# A helical minibinder against gas vesicle protein K

The target was gas vesicle protein K from Bacteria candidate phyla, possibly a single domain of the full protein.

Target sequence: MRELEALRTELERRVAAETPRWNADPEDVQRSVAKLVLTLVDFLRKLFEKQAIRRMEAGTLTPKETEALGLALMRLEETIRDLARRFDLAPEDLKLDLGPLGRLS

Starting binder, 74 residues: DDDDDDDEEILKIMKFFLEKLQMILEDVKELAKEADEDKKNKKSKRKIIFLQFLKEVLKVLQKRFEKMFKILFP

The predicted pose of the binder on its target:
């Protein structure tokens, strides 16, 4: 299943097609759009973190590369946390849950 | 040999997600442009401000992902 294409389609649909809701309750639309984006971004962050850990455990990263990855992951996590706070989203709100078959953790 | 297959699968998934993130950024850029052209009322202005903010956030996030990708898959 192309879960990320479904997420992209919903984002595009939510922002473009829900103009009347933008006029009536823009903060709800903003929160919904932010949730879709942050769900994708947080899932991708977890994939990068997993790969970084695998490379570190395998010993295939230089100390400079390890430091660069750690800093980038830290700043990425900070950005996601700050955005989630801005839109009143909890960590559980950002799970890419596609049912029992779609879980990736 | 199975570990190599897992690495290739993860690489495919990460490439797929990065491509979709780029597509979302382009969609947000287009939506922001369209909203800016329709700026005759206050509620359209809030939509424009949000879409511009989201655009800038996605640009920053994409740059960070691209940097990490180059380190992990040189």
């Amino acid at each position: 299943m192309r879960e990320l294409e479904a997420l992209r389609t919903e984002l595009e649909r939510r922002v473009a097609a829900e103009t009347p809701r933008w006029n009536a309750d823009p903060e709800d639309v903003q929160r919904s759009v932010a949730k879709l984006v942050l769900t994708l971004v947080d899932f991708l962050r977890k994939l990068f973190e997993k790969q970084a850990i695998r490379r570190m455990e395998a010993g295939t990263l230089t100390p400079k590369e390890t430091e660069a990855l750690g800093l980038a992951l830290m700043r990425l996590e900070e950005t996601i946390r700050d955005l989630a706070r801005r839109f009143d989203l909890a960590p559980e709100d950002l799970k890419l849950d596609l049912g029992p078959l779609g879980r990736l953790s | 040999d199975d570990d190599d297959d897992d690495d290739e699968e993860i690489l495919k998934i990460m490439k797929f997600f990065l491509e979709k993130l780029q597509m979302i950024l382009e969609d947000v850029k287009e939506l922001a442009k369209e909203a800016d052209e329709d700026k005759k009322n206050k509620k359209s202005k809030r939509k424009i401000i949000f879409l511009q903010f989201l655009k800038e956030v996605l640009k920053v996030l994409q740059k960070r992902f691209e940097k990490m990708f180059k380190i992990l898959f040189p």

The site was largely helical, with a hydrophobic surface that included target V37, L40, V41, L44, L47, F48, L76 and L83. Polar target residues such as Q30, Q51, R54 and R86 bordered it. The binder laid two helices across this surface.

Every structure and outcome here came from computational prediction, and none was checked by experiment. Each candidate was compared with the parent sequence, meaning the best design up to that point. All mutations were in the binder.

## The far end of helix 2 and the central patch

The first candidate combined R64E and L72A. Binder R64 lay against the like-charged target R75, while binder L72 nestled among target F48, Q51, A52, R55 and L69. Basically, the pair pushed predicted binding downward, and the parent sequence stayed. The complex could not be modelled reliably, so the new contacts were unknown. Losing a well-surrounded leucine was a plausible cause, though R64E could not be cleared.

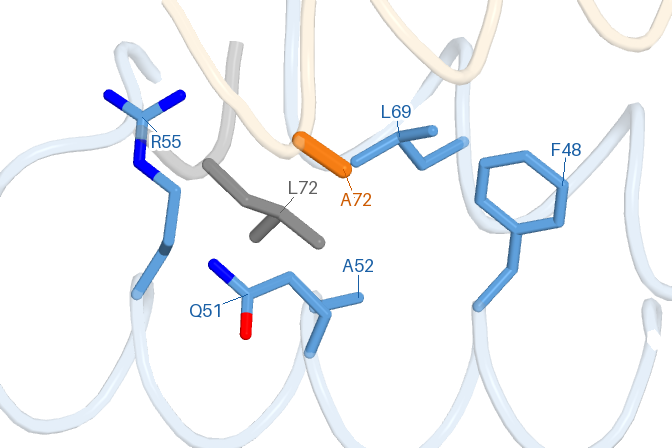
L72A beside target F48, Q51, A52, R55 and L69, with the old side chain gray, the new one orange and target residues blue. These views use one predicted model apiece and draw its polar contacts as dashes; the text counts only contacts that most of the models share.

F17M and L61F came next. Binder F17 rested on target L4, L40, F43, L44 and L47, and binder L61 on target V41 and T79. Under these mutations, predicted affinity moved upward, and both entered the parent sequence. M17 kept target L40, F43 and L44, while F61 extended its reach to target L38, L76, I80 and L83. The larger ring probably filled hydrophobic space that leucine had left open, although neither mutation was tested alone.

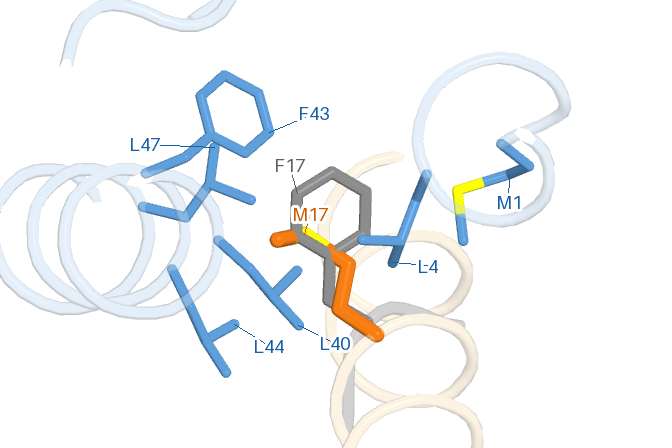
F17M with target L4, L40, F43, L44 and L47.

## Helix 1 along target L44 to R54

One candidate carried D6V, I10T and L21M. The old residues made only glancing contacts: D6 with target R54, I10 with target Q51 and R54, and L21 with target L40 and V41. The variant showed no predicted gain or loss and was set aside. All the replacements were just as loosely engaged, which may explain the indifference.

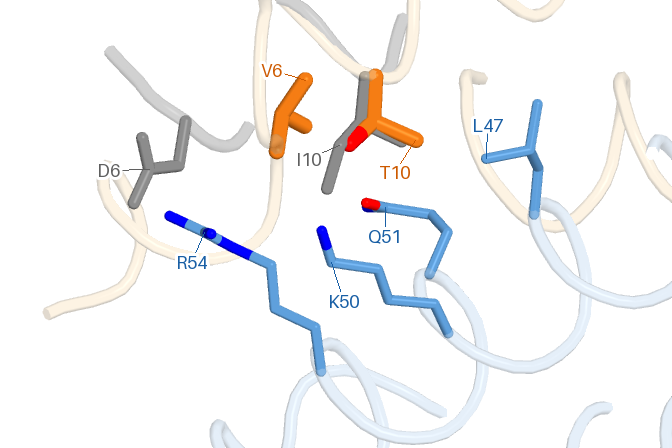
I10T and D6V near target L47, K50, Q51 and R54.

I10Y was paired with I13S, replacing isoleucines that grazed target Q51 and R54 (I10) and target L47 (I13). Following these mutations, the complex showed impaired predicted binding, and they were dropped. Y10 settled against target K50 and R54, but S13 only brushed target L4 and L47. Binder L18, L51 and L72 also lost contacts. A small polar serine may have suited that hydrophobic stretch poorly.

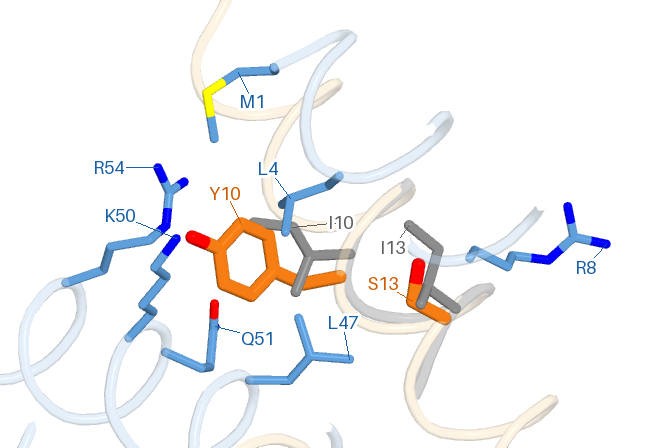
I10Y and I13S near target L4, L47, K50, Q51 and R54.

I10Y was tried again with L18M, whose leucine sat on target L44 and F48. The flag on this pair was a possible no-op for predicted affinity, so the parent sequence stood. Y10 leaned on target L47 and R54, and M18 retained target F48. Tyrosine was tolerated here, which pointed toward I13S as the likelier source of the preceding loss.

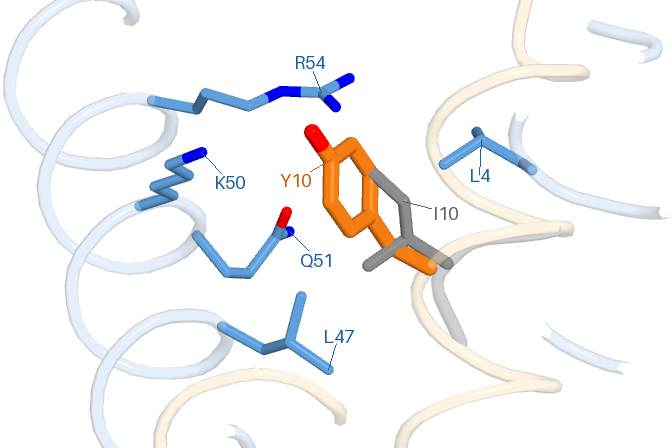
I10Y with target L47, K50, Q51 and R54.

Another candidate joined L18M to M14I. Binder M14 lay on target L47 and F48, beside L18 on target L44 and F48. Once both were introduced, the modelled interaction strengthened, and this became the parent sequence. I14 added target L44 as M18 gave it up, and binder D3 formed a salt bridge with target R54. The branched isoleucine may have fitted the patch more snugly, though it was never separated from L18M.

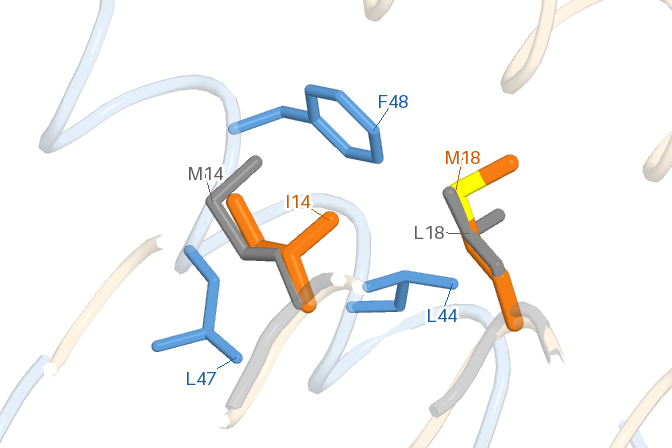
M14I and L18M against target L44, L47 and F48.

## Around position 17 and the neighboring rim

M17G and I24V shortened two helix 1 side chains. M17 contacted target L11, L40, F43 and L44, and I24 contacted target V15. Basically, the pair pushed predicted binding nowhere, and it was not kept. G17 scarcely reached the target and V24 had no stable partner. However, binder I13 picked up target F43 and binder L21 picked up target L40, so neighbors appeared to compensate.

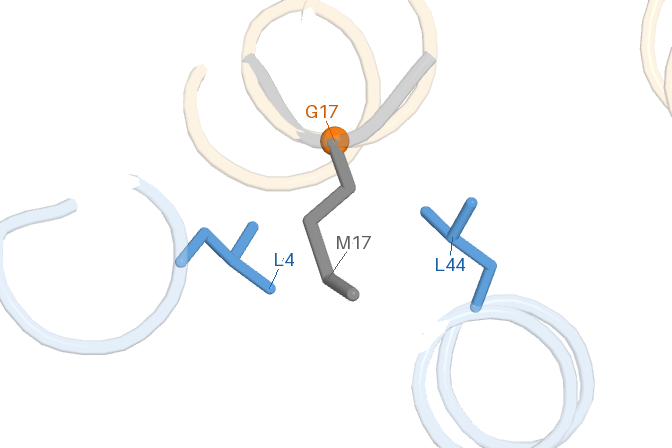
M17G near target L4 and L44.

E9M and M17R replaced a glutamate resting on target L4 and the methionine lying against target L11, L40, F43 and L44. Under this pair, predicted affinity moved sharply downward, and the candidate was discarded. M9 found no lasting contact, while R17 sat among target L40, F43 and L44. Burying a charge in such nonpolar surroundings was the likely cost, although E9M may have contributed.

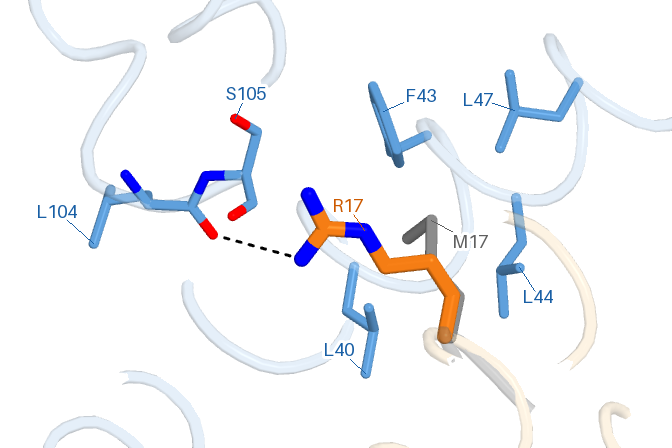
M17R among target L40, F43, L44 and L47.

D7N and K47E altered charges on both binder helices. D7 formed a salt bridge with target R54, and K47 skimmed target W22 and N23. The variant brought neither gain nor loss in predicted binding and was not retained. N7 hydrogen-bonded to target Q51 instead, E47 remained peripheral, and binder D3 lost its own bridge to target R54. These charge pairs seemed dispensable, perhaps because water competes for them at the rim.

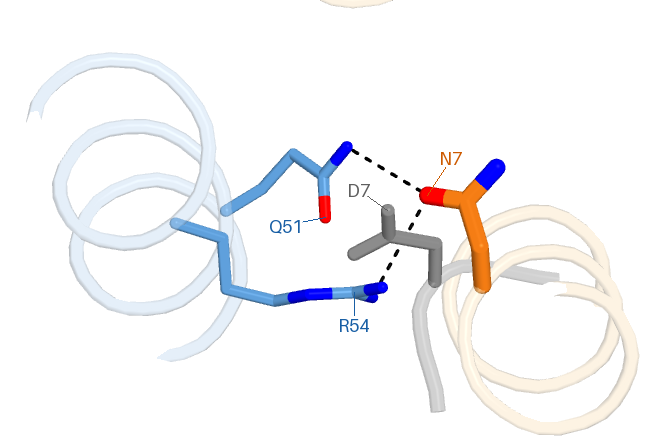
D7N beside target Q51 and R54.

I13E was combined with M17G and I24V. Binder I13 touched target L4, L7 and L47, M17 covered the patch around target F43, and I24 met target V15. Following these mutations, the complex showed unchanged predicted binding, leaving the parent sequence in place. E13 shifted to target M1, V24 met target L11, and G17 made little contact. Position 13 could therefore take a polar residue in this setting, and the contacts did not explain why the lost packing cost so little.

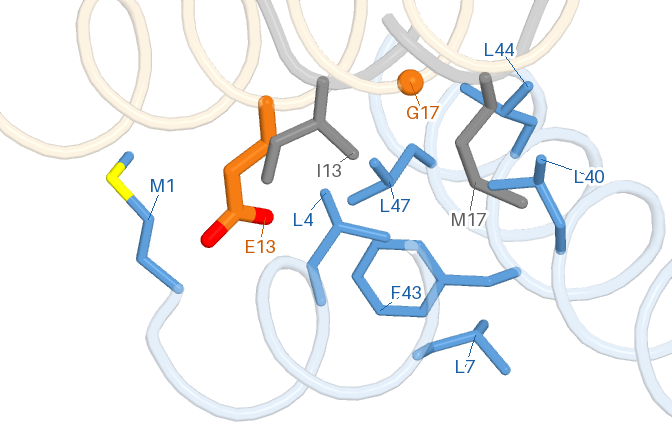
M17G and I13E with target M1, L4, L7, L40, F43, L44 and L47.

## Near target W22 and Q30, and the helix 1 edge

F16W, K47S and F50N were tested together. Binder F16 lay on target R8, L11 and E12, K47 grazed target W22 and N23, and F50 pressed against target Q30, V33 and F87. The flag here was a possible loss of predicted affinity, and none was kept. W16 retained target R8 and L11. S47 and N50 hydrogen-bonded to target Q30, and N50 also to target R86, but its contact with target V33 vanished and binder F53 lost target F87. The new hydrogen bonds probably failed to repay the missing aromatic packing.

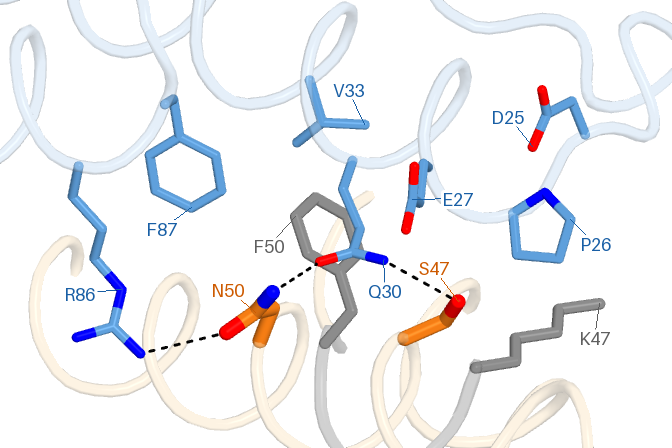
F50N and K47S near target Q30, V33, R86 and F87.

K47S reappeared with K43Q. Binder K43 had no consistent partner, and K47 only skirted target W22 and N23. Once these were introduced, the modelled interaction persisted unaltered, as did the parent sequence. Q43 brushed target N23, and S47 brushed target D25 and Q30. Serine seemed harmless here, which shifted suspicion for the previous loss toward F50N or F16W.

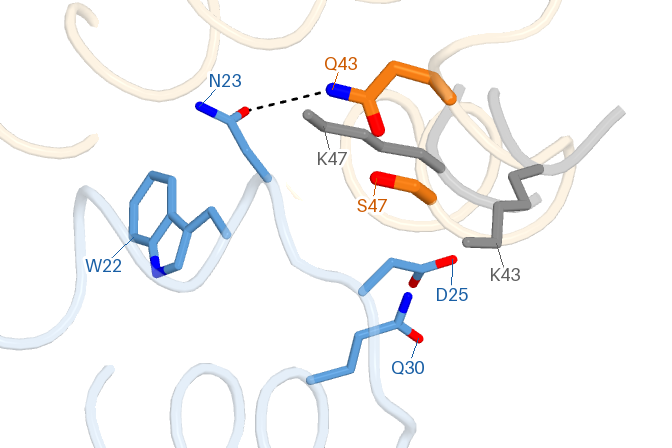
K47S and K43Q near target W22, N23, D25 and Q30.

The next candidate carried D6R, D27E and F69L. Binder D6 was salt-bridged to target R54, D27 had no regular contact, and F69 sat on target F48. Basically, predicted binding went nowhere, and the set was passed over. R6 lay against target R54 despite their like charges, E27 reached target W22, and L69 kept target F48. New contacts may have offset the repulsion, or this edge may simply have mattered little.

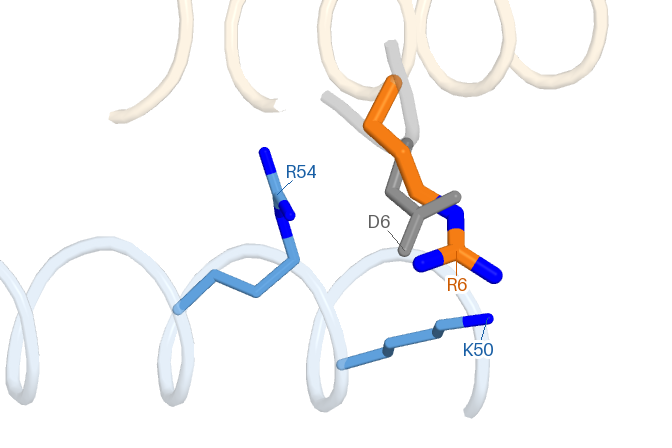
D6R beside target K50 and R54.

## The central patch and its margins

M17G was then combined with L54M and R64T. Binder M17 contacted target L11, L40, F43 and L44, binder L54 contacted target V37, and binder R64 contacted target L76. Under these mutations, predicted affinity moved upward, and all were carried into the parent sequence. M54 and T64 kept the same partners, while binder I13 and L21 again took over target F43 and L40. Earlier M17G candidates had been neutral, suggesting a role for the helix 2 mutations. Removing a positive charge near target R75 may have helped, but the contacts did not settle the cause.

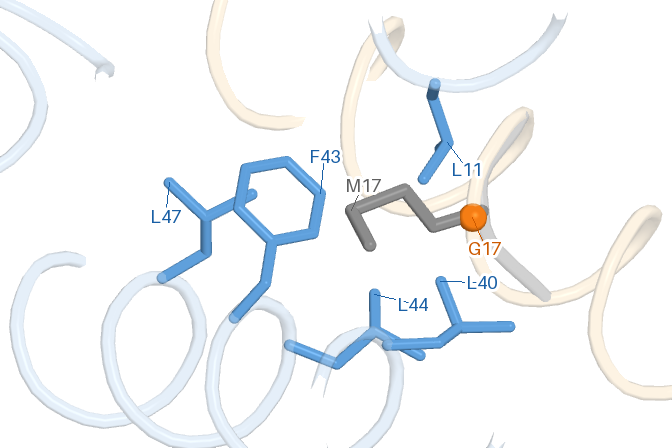
M17G with target L11, L40, F43, L44 and L47.

D3P and K47M followed. Binder D3 held target R54 through a salt bridge and a backbone hydrogen bond, whereas K47 had no stable contact. The variant offered no gain and no loss in modelled binding, so it was left behind. P3 almost let go of target R54, while M47 reached target W22 and V29. The effects may have cancelled, or both may have been small.

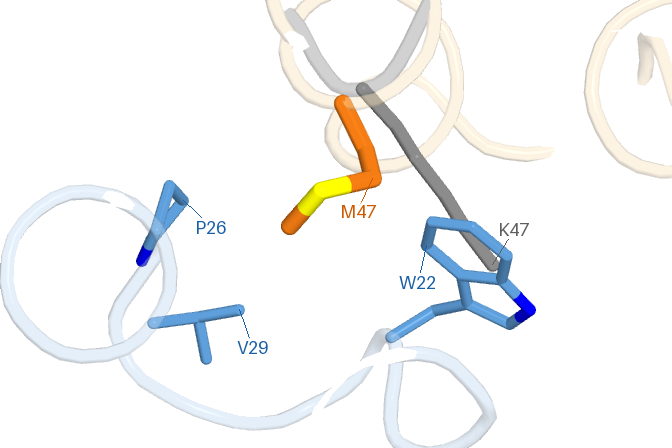
K47M near target W22, P26 and V29.

D27S was paired with F61Y. Binder D27 lacked a steady partner, while F61 sat among target V37, L38, V41, L76, T79 and L83. Following these mutations, predicted binding was unchanged, and neither was adopted. S27 stayed unengaged. Y61 gained a hydrogen bond to target T79 but lost target V37 and L38, plausibly an even trade of packing for polar contact.

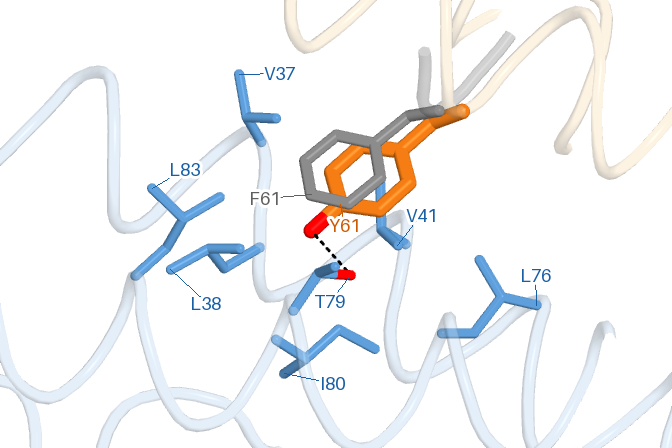
F61Y among target V37, L38, V41, L76, T79, I80 and L83.

K12E and I71V affected opposite ends of the binder. K12 lightly touched target M1 and L4, while I71 rested on target E65 and L69 and made a backbone hydrogen bond to target R55. The pair was flagged as a possible no-op for predicted affinity and was not kept. E12 stayed marginal, and V71 preserved the packing without the hydrogen bond. The smaller branched side chain appeared sufficient.

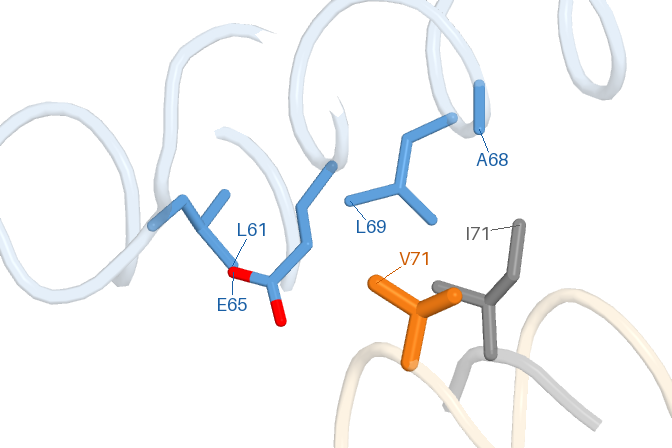
I71V beside target L61, E65, A68 and L69.

I13L and L31K both lay in helix 1. I13 contacted target L4, F43 and L47, and L31 just reached target W22. Once they were introduced, the computed interaction held at about the same strength, and the parent sequence remained. L13 added target R8 to the existing partners, and K31 lay against target W22. Leucine probably did much the same job as isoleucine, and the extra contacts brought no evident benefit.

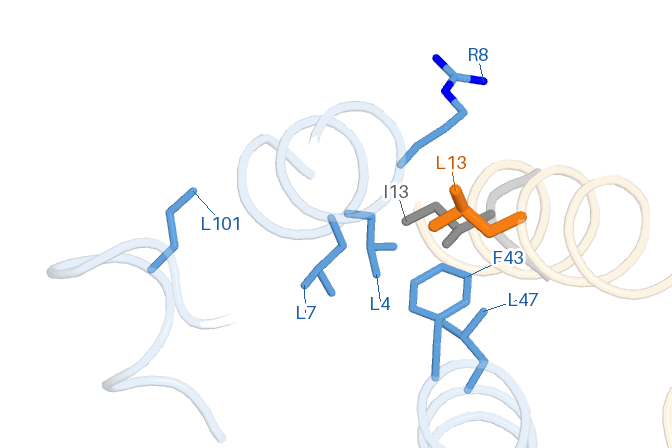
I13L with target L4, R8, F43 and L47.

D6I, K15L and M23N made up another candidate. Binder D6 grazed target R54, while K15 and M23 had no persistent contacts. Basically, these mutations left predicted binding where it was, and they were not carried forward. I6 leaned on target R54, but L15 and N23 remained uninvolved, which likely explained the lack of effect.

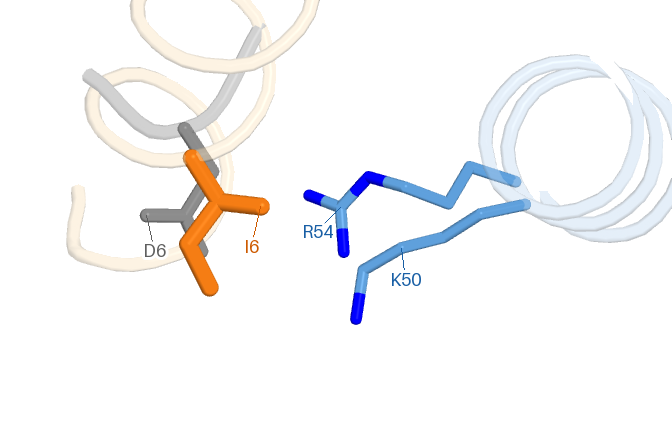
D6I near target K50 and R54.

## The interface as a whole

The best design carried M14I, F17G, L18M, L54M, L61F and R64T. Its predicted binding was far better than that of the starting binder, and its interface was modelled with confidence.

Final sequence: DDDDDDDEEILKIIKFGMEKLQMILEDVKELAKEADEDKKNKKSKRKIIFLQFMKEVLKVFQKTFEKMFKILFP

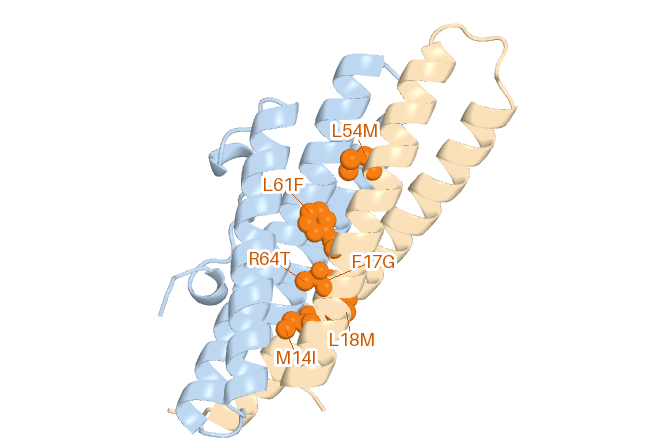
The final complex, with the target pale blue, the binder pale orange and side chains that differ from the start as orange spheres.

The predictions favored continuous hydrophobic coverage. On helix 1, binder I14 and M18 covered target L44, L47 and F48, with I13 and L21 alongside. On helix 2, they favored an aromatic at position 61, either phenylalanine or tyrosine, between target V41, L76 and L83. Binder F50 and F53 covered the end around target F87, and M54, V57 and L58 lay on target V37 and L83. Binder F65, M68, F69 and L72 surrounded target F48, although positions 65 and 68 were never varied. Position 17 accepted methionine or glycine, and uncharged threonine suited position 64.

The predictions argued most strongly against arginine at position 17, and also against serine at 13, asparagine at 50 and alanine at 72, though each was tested only alongside other mutations. Reworking the charges near target R54 or adding contacts near target W22 gave little predicted return. What this target appeared to want was well-fitted nonpolar side chains over its central patch, with charges kept at the rim.